Student: An arginine sits among the helices at this site on a DUF721 domain-containing protein from Chlamydiota. How does the binder, an antibody Fv, meet it?

Target: MGKPYSRTPRYYDGTGVTTHRINDLLPDVLSKIGEVYQQRSDLILTMWPSIIGPKLAAMTQAVSFSEGVLVVKVKNSTLYSLLSQNDKPRILSQLRQKFPHVEIKTISFRIG

Starting design: VH: QVQLVQSGAELKKPGSSVKVSCKASGYNFLSNVINWVKQAPGQGLEWIGRILPDLGLIHYNQDFKDKATLTVDKSTNTAYMELSSLRSEDTAVYYCARGKYYVAADWGQGTLVTVSS VL: DIQMTQSPSTLSASVGDRVTITCKASENVGDILSWYQQKPGKAPKLLIYGASKLHTGVPSRFSGSGSGTDFTLTISSLQPDDFATYYCGQNNNFPLTFGQGTKVEVK

In silico complex, binder last:
Amino acid sequence: MGKPYSRTPRYYDGTGVTTHRINDLLPDVLSKIGEVYQQRSDLILTMWPSIIGPKLAAMTQAVSFSEGVLVVKVKNSTLYSLLSQNDKPRILSQLRQKFPHVEIKTISFRIG
Amino acid sequence: QVQLVQSGAELKKPGSSVKVSCKASGYNFLSNVINWVKQAPGQGLEWIGRILPDLGLIHYNQDFKDKATLTVDKSTNTAYMELSSLRSEDTAVYYCARGKYYVAADWGQGTLVTVSS
Amino acid sequence: DIQMTQSPSTLSASVGDRVTITCKASENVGDILSWYQQKPGKAPKLLIYGASKLHTGVPSRFSGSGSGTDFTLTISSLQPDDFATYYCGQNNNFPLTFGQGTKVEVK
């Protein structure tokens, strides 16, 4: 009655408890999925300096990763041209190799 | 028309230095990297490094960081590679090459540097 | 450093032959792989970039394939102009590295 199962149906059958616990855990599971996704995004942003190298890292900033698009701010218009028009395929290849289970569609370079 | 015109052949003594020039035309020199490549006689290709002229941003092959110095003169659209403390192993043809799509797309004619033993 | 190994080192062929040259990278280079042609006394000439993309002005008898570590250059019907030395090169990782070359010669 007010016993350990006061929060569960009196006719507990394992399935009911499992279903109840699944329903109770959905917000927690969705939160953990969000945490795993955020951790992958944070890891990609954190790994940007090692991908691009220290010289280019000092003049760039990986700012977000969403829907397969990595957004990178670039301080200089000449560097923007180099990264966008010359180095991008190499950088994408290296990112995809380091994160083989993440879909990385492209890098969007922005001056700023 | 993209062109990379290099300086003429050099005959040098061991211990000296040499500065090879690469004059670029037909494209935006400032915003495109120049690669430098060594080819010893009868040998393959060895990447020395690259320079982005506008920023003076350089990536060296570690094997060459104490041997080669890459510079540019923006006013003349000319890239330079200086080799120091020349030895017989430095005898080679040296190429400059414009980077495009992460590859060396347009090449200079090469500069033979010969170091007498 | 990524080692690039070409096979064979020398290849004898006749005009009209199908020629295949392989290049193996010691590490995954994605498709950031190029092929160059060089004739004696001349600078290298870009043939293929991105493993399979023909550079402007390169004849369609040249083709490239592969990704990761194993790459192939194919000349579908060898022409007299194609006797040369061929190099693969990777630009996925610094330093850029090249294969040791494959000399394609008459016979």
């Amino acid at each position: 009655m007010g016993k350990p199962y006061s929060r569960t149906p009196r006719y507990y059958d394992g399935t009911g408890v499992t279903t109840h616990r699944i329903n109770d855990l959905l917000p927690d599971v969705l939160s953990k999925i969000g945490e795993v996704y955020q951790q992958r995004s944070d890891l990609i942003l954190t790994m940007w300096p090692s991908i691009i190298g220290p010289k280019l890292a000092a003049m760039t900033q990986a700012v977000s990763f969403s829907e397969g698009v990595l957004v990178v701010k670039v301080k200089n218009s000449t560097l923007y041209s180099l990264l966008s028009q010359n180095d991008k395929p190499r950088i994408l290849s290296q990112l995809r190799q380091k994160f083989p289970h993440v879909e990385i569609k492209t890098i969007s370079f922005r001056i700023g | 028309q993209v062109q990379l015109v290099q300086s003429g052949a050099e005959l040098k003594k061991p211990g000296s230095s040499v500065k090879v020039s690469c004059k670029a035309s037909g494209y935006n020199f400032l915003s495109n990297v120049i690669n430098w490549v060594k080819q010893a006689p009868g040998q393959g290709l060895e990447w020395i490094g690259r320079i982005l002229p506008d920023l003076g941003l350089i990536h060296y092959n570690q094997d060459f960081k104490d041997k080669a110095t890459l510079t540019v003169d923006k006013s003349t659209n000319t890239a330079y590679m200086e080799l120091s403390s020349l030895r017989s192993e430095d005898t080679a043809v040296y190429y400059c090459a414009r980077g495009k799509y992460y590859v060396a797309a347009d090449w200079g004619q090469g500069t033979l540097v010969t170091v007498s033993s | 450093d990524i080692q690039m190994t070409q096979s064979p080192s020398t290849l004898s062929a006749s005009v009209g032959d199908r020629v295949t040259i392989t290049c193996k990278a010691s590490e995954n280079v994605g498709d950031i792989l190029s092929w160059y042609q060089q004739k004696p006394g001349k600078a290298p000439k870009l043939l293929i970039y991105g493993a399979s993309k023909l550079h402007t002005g390169v004849p369609s008898r040249f083709s490239g394939s592969g990704s990761g570590t194993d790459f192939t250059l194919t000349i579908s019907s060898l022409q007299p102009d194609d006797f040369a030395t061929y190099y693969c090169g990777q630009n996925n990782n610094f330093p850029l590295t090249f294969g040791q070359g494959t000399k394609v010669e008459v016979k």

Tutor: That is R90. Target residues have no prefix, H: and L: mark the binder's heavy and light chains, and numbering is sequential along each chain. L:F94 and L:I32 lie against R90, while H:R50 brings a like charge nearby as it forms a salt bridge with D87. Elsewhere, CDR-H2 covers K55, L56, N76, T78 and L82, and CDR-H3 hydrogen-bonds to N86. All the structures and binding effects we discuss are predictions, not measurements.

Student: Is the L:F94L mutant a stronger binder?

Tutor: No, it is predicted to be far weaker. The phenylalanine in CDR-L3 rests against R90, and with leucine the antibody cannot be reliably placed on the target. A flat aromatic ring probably suits the arginine in a way that a smaller, branched side chain does not.

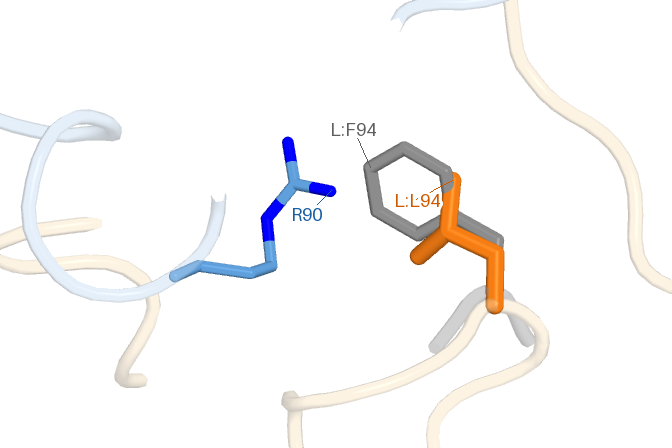
L:F94L is shown with the old side chain in gray, the new one in orange and the target's R90 in blue. In every panel, a dashed line is a polar contact in that particular model; a bond that most other predictions lack is treated as absent in the text.

Student: What does H:L30Y+L:N28Y do to affinity for the target?

Tutor: It reduces predicted affinity. Position H:30 in CDR-H1 only grazes T78 with either side chain, and L:28 in CDR-L1 stays against Q97. The tyrosines add bulk without finding new partners, but the contacts don't explain the loss or say which mutation causes it.

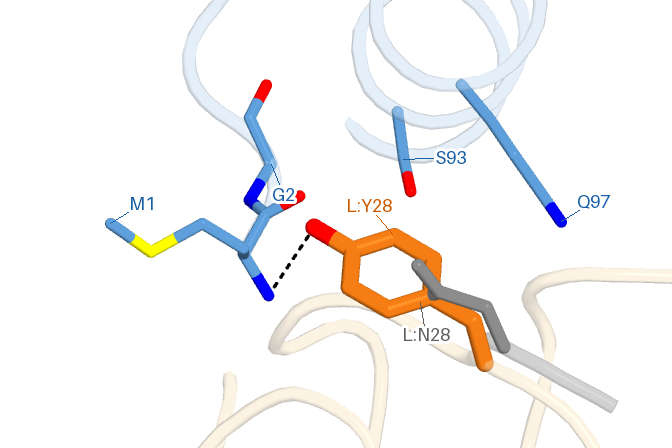
L:N28Y is shown with target residues including S93 and Q97.

Student: Is H:Y101V tolerated without loss of affinity?

Tutor: Yes, computed affinity is about unchanged. The tyrosine in CDR-H3 has a backbone hydrogen bond to N86, whereas valine only brushes Q85 and N86. Neither the ring nor that particular bond seems essential. A tie isn't carried forward, so the starting design remains the running best.

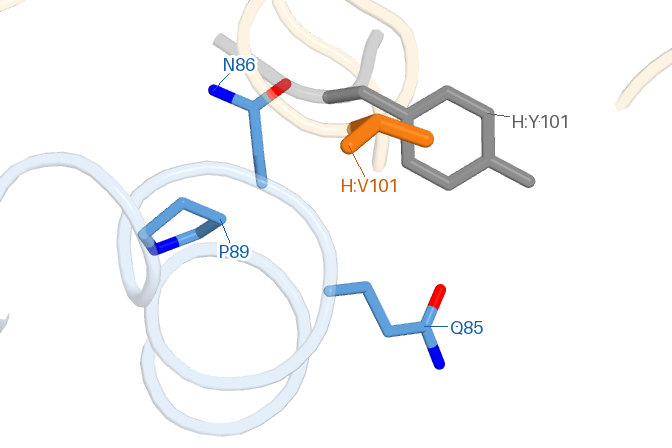
H:Y101V appears beside the target's Q85, N86 and P89.

Student: Tell me what H:L55K does to affinity.

Tutor: It lowers it sharply in the prediction. This CDR-H2 leucine sits against N76, and the lysine mutant has no dependable bound arrangement. One possibility is that a charged, flexible side chain is costly where a compact, nonpolar one covers the target.

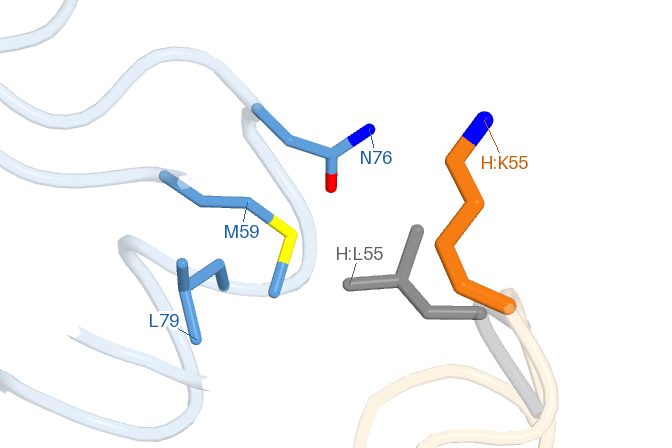
H:L55K is laid onto the earlier design's pose, with the target's M59, N76 and L79.

Student: I'm deciding whether to order H:L55F. Does it bind better or worse than the running best?

Tutor: Worse; expected binding drops, though less than with lysine. Again the placement is uncertain, so I can't say whether the contact with N76 survives. Phenylalanine is hydrophobic too, which suggests that leucine's size and shape matter as well. Leucine stays.

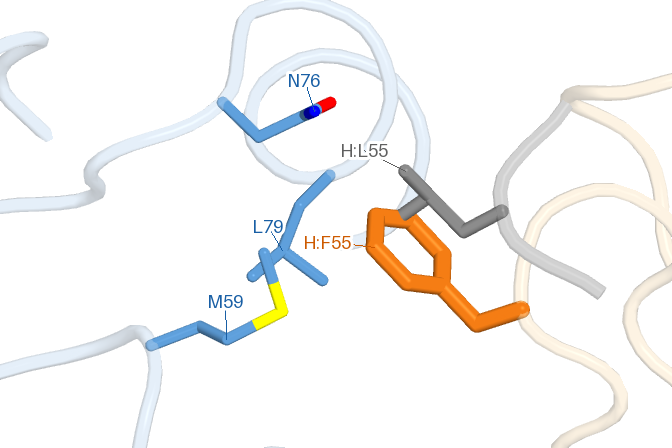
H:L55F is shown with the target's M59, N76 and L79.

Student: Would L:N91L be preferred over the running best for engaging the target?

Tutor: No, neither is predicted to bind better. Asparagine and leucine at this CDR-L3 position both just skim R90. With so little contact, exchanging a polar side chain for a similarly sized nonpolar one apparently matters little.

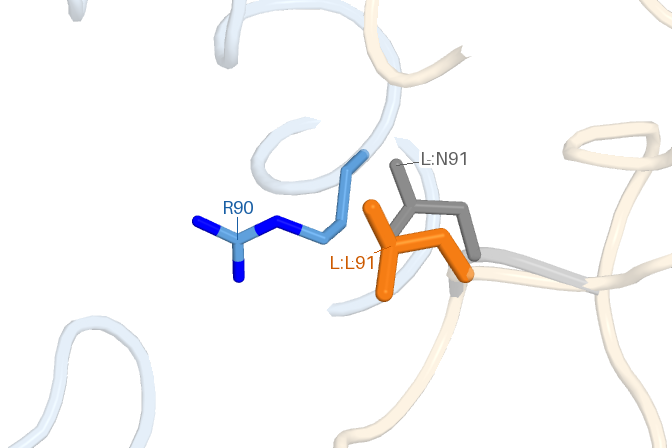
L:N91L appears near the target's R90.

Student: Is H:I58L a stronger binder?

Tutor: No, it is modelled to bind about as well. This CDR-H2 residue hydrogen-bonds to K55 through its backbone, and leucine keeps that bond, which probably explains the tolerance. The bond from H:Y101 to N86 disappears, again at no evident cost.

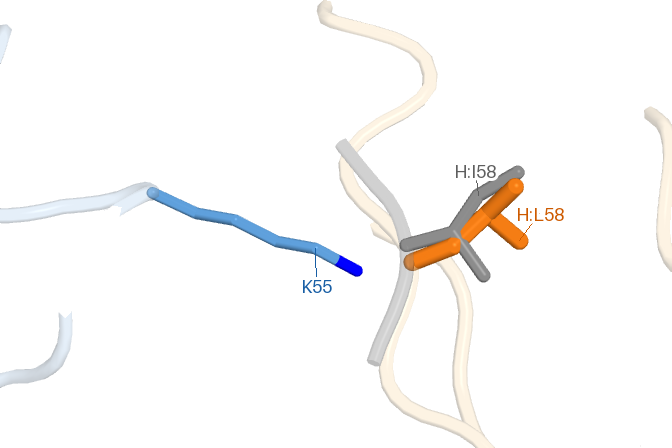
H:I58L is shown with the target's K55.

Student: What happens to affinity with H:L52E+L:F94M?

Tutor: It is predicted to fall steeply. H:L52 in CDR-H2 nestles against T78 and L82, L:F94 meets R90, and the mutant yields no trustworthy complex. Putting a carboxylate against a largely nonpolar patch could hurt, as could losing the ring again, but their effects can't be separated here.

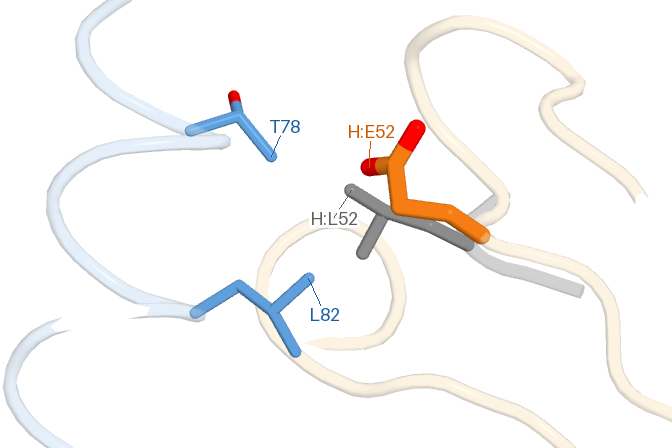
H:L52E is laid onto the earlier design's pose, beside the target's T78 and L82.

Student: Is L:N92S tolerated without loss of affinity?

Tutor: No, predicted affinity is lost. The asparagine in CDR-L3 hydrogen-bonds to S93 and has a backbone bond to Q94. Serine keeps S93 but trades Q94 for Q97. Meanwhile L:I32 loses its packing with R90 and S93, and H:K100 loses its backbone bond to N86. The shorter side chain may satisfy its own partners while shifting the wider fit.

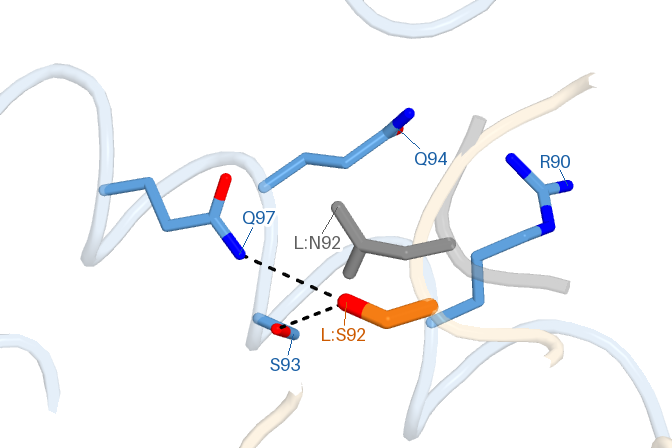
L:N92S is shown among the target's R90, S93, Q94 and Q97.

Student: Tell me what L:I32W+L:F94E does to affinity.

Tutor: It lowers computed affinity greatly. L:I32 in CDR-L1 fits against P89, R90 and S93, and L:F94 also meets R90; the mutant's contacts are too uncertain to describe. Tryptophan may be too large, and any attraction between glutamate and R90 fails to rescue the pair. Neither mutation is isolated, although all three mutants lacking L:F94 fare badly.

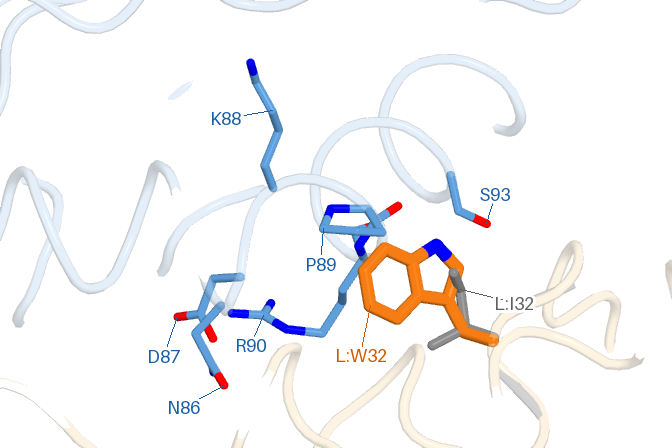
L:I32W is laid onto the earlier design's pose, with target residues including P89, R90 and S93.

Student: Suppose I order H:D54S+L:N91W. Does it bind better or worse than the running best?

Tutor: Worse, according to the prediction. H:D54 in CDR-H2 both touches and hydrogen-bonds to T78. Serine keeps the touch without the bond, and H:L52 also stops packing against T78. Tryptophan at L:91 hardly reaches R90, just like asparagine. I suspect the looser hold on T78, but can't exclude a cost from the tryptophan's bulk.

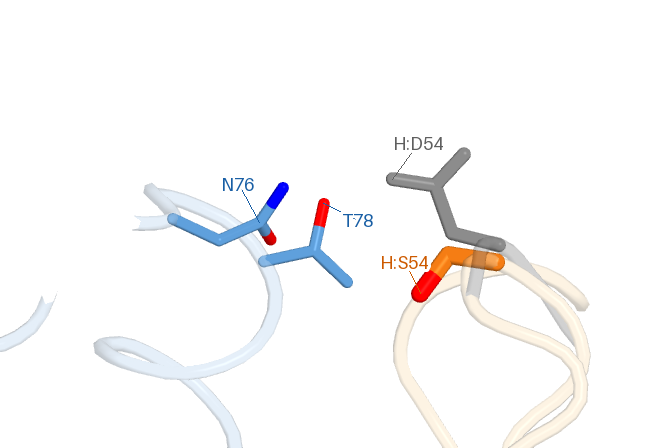
H:D54S appears with the target's N76 and T78.

Student: Would L:G30N+L:N93S be preferred over the running best?

Tutor: No, the running best, still the starting design, is predicted to bind better. Both positions are peripheral: L:30 goes from grazing S93 and Q97 to grazing only S93, and L:93 moves its faint contact from Q94 to R90. Elsewhere, H:Y102 gains packing against N86 but loses its backbone-to-backbone bond there, H:K100 loses its bond to N86, and L:N28 no longer rests on Q97. These indirect losses may account for the drop.

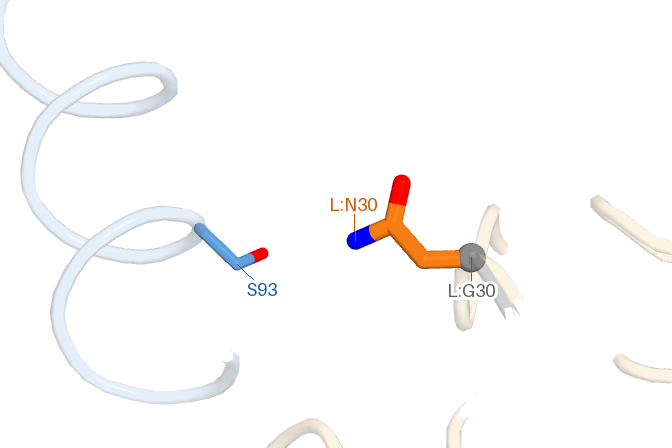
L:G30N is shown near the target's S93, with the old binder laid onto the new pose.

Student: Is H:S31T a stronger binder?

Tutor: Yes, it is predicted to be stronger, and it becomes the running best. Serine in CDR-H1 scarcely reaches T78, whereas threonine settles against it. Threonine keeps the hydroxyl and adds a methyl group, which plausibly fills a small gap at the edge of the interface.

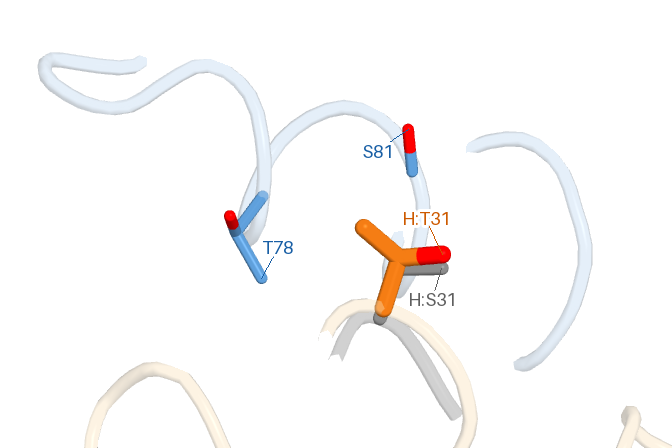
H:S31T is shown beside the target's T78 and S81.

Student: On top of that, what does H:Y102G+L:I32V do to affinity?

Tutor: It raises predicted affinity greatly, and both mutations are carried forward. Although H:Y102 bonds to N86 in the starting model, it makes only glancing contact in the H:S31T model. Glycine restores the backbone hydrogen bonding, including the link to N86's own backbone. Valine at L:32 keeps P89 and R90 but gives up S93. In addition, H:H59 comes to rest against K55, and L:N28 gains a backbone bond to Q97. Glycine's flexibility and the reduced bulk may let the loops seat more closely, but neither mutation can take the credit alone.

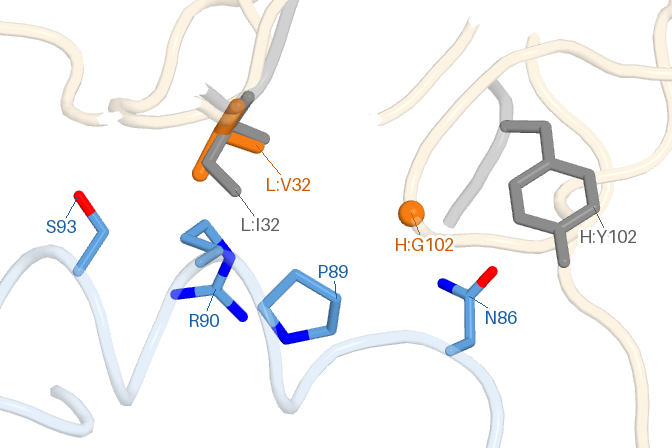
H:Y102G+L:I32V is shown with the target's N86, P89, R90 and S93.

Student: Is L:N91G tolerated without loss of affinity?

Tutor: Yes, modelled affinity is about the same, so the running best stands. Glycine, like asparagine, has only marginal contact with R90. H:V33 gains packing against L82 and H:Y101 gains a backbone bond to N86, while L:V32 loses its packing with R90. Those changes may roughly cancel.

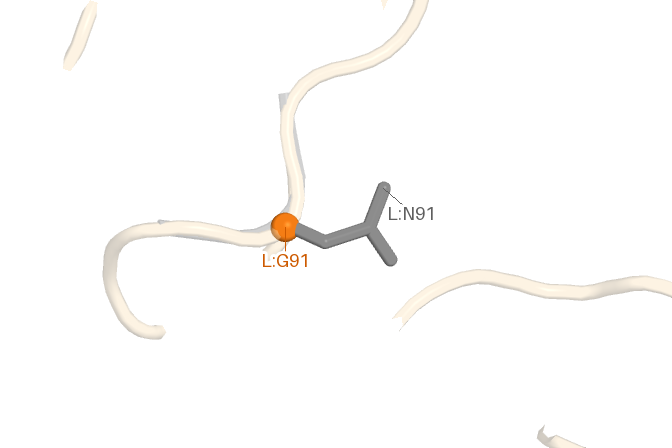
L:N91G is shown with no target residue close enough to be drawn.

Student: Which design is best overall?

Tutor: H:S31T+H:Y102G+L:I32V. It is predicted to bind far better than the starting design, and its interface is modelled with confidence.

Its sequence: VH: QVQLVQSGAELKKPGSSVKVSCKASGYNFLTNVINWVKQAPGQGLEWIGRILPDLGLIHYNQDFKDKATLTVDKSTNTAYMELSSLRSEDTAVYYCARGKYGVAADWGQGTLVTVSS VL: DIQMTQSPSTLSASVGDRVTITCKASENVGDVLSWYQQKPGKAPKLLIYGASKLHTGVPSRFSGSGSGTDFTLTISSLQPDDFATYYCGQNNNFPLTFGQGTKVEVK

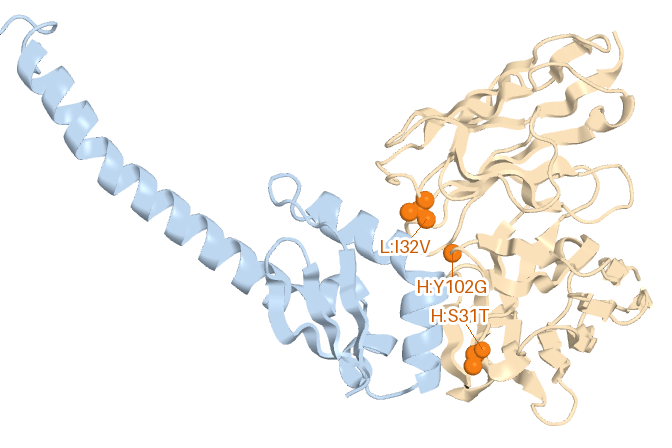
The whole final complex has the target in pale blue, the binder in pale orange and the side chains changed by H:S31T+H:Y102G+L:I32V as orange spheres.

Student: So what does this target want from a binder?

Tutor: Around R90, the predictions favor the aromatic ring of L:F94 and a modest aliphatic side chain at L:32 that also covers P89. Beside them, they prefer asparagine to serine at L:92, facing S93 and Q94. Around N76, T78 and L82, they favor compact packing from H:T31 and H:L55. H:L52 and the hydrogen-bonding H:D54 look useful there too, though that evidence comes from paired mutations.

N86 is held by the CDR-H3 backbone, with glycine at H:102 favored in combination with L:V32. The best design also keeps the salt bridge from H:R50 to D87, which no mutant tests. Positions H:58, H:101 and L:91 tolerate the single mutations tried.

The predictions argue against removing the ring at L:94 or putting lysine or phenylalanine at H:55 and, less certainly, against a charge at H:52 or a large ring at L:32.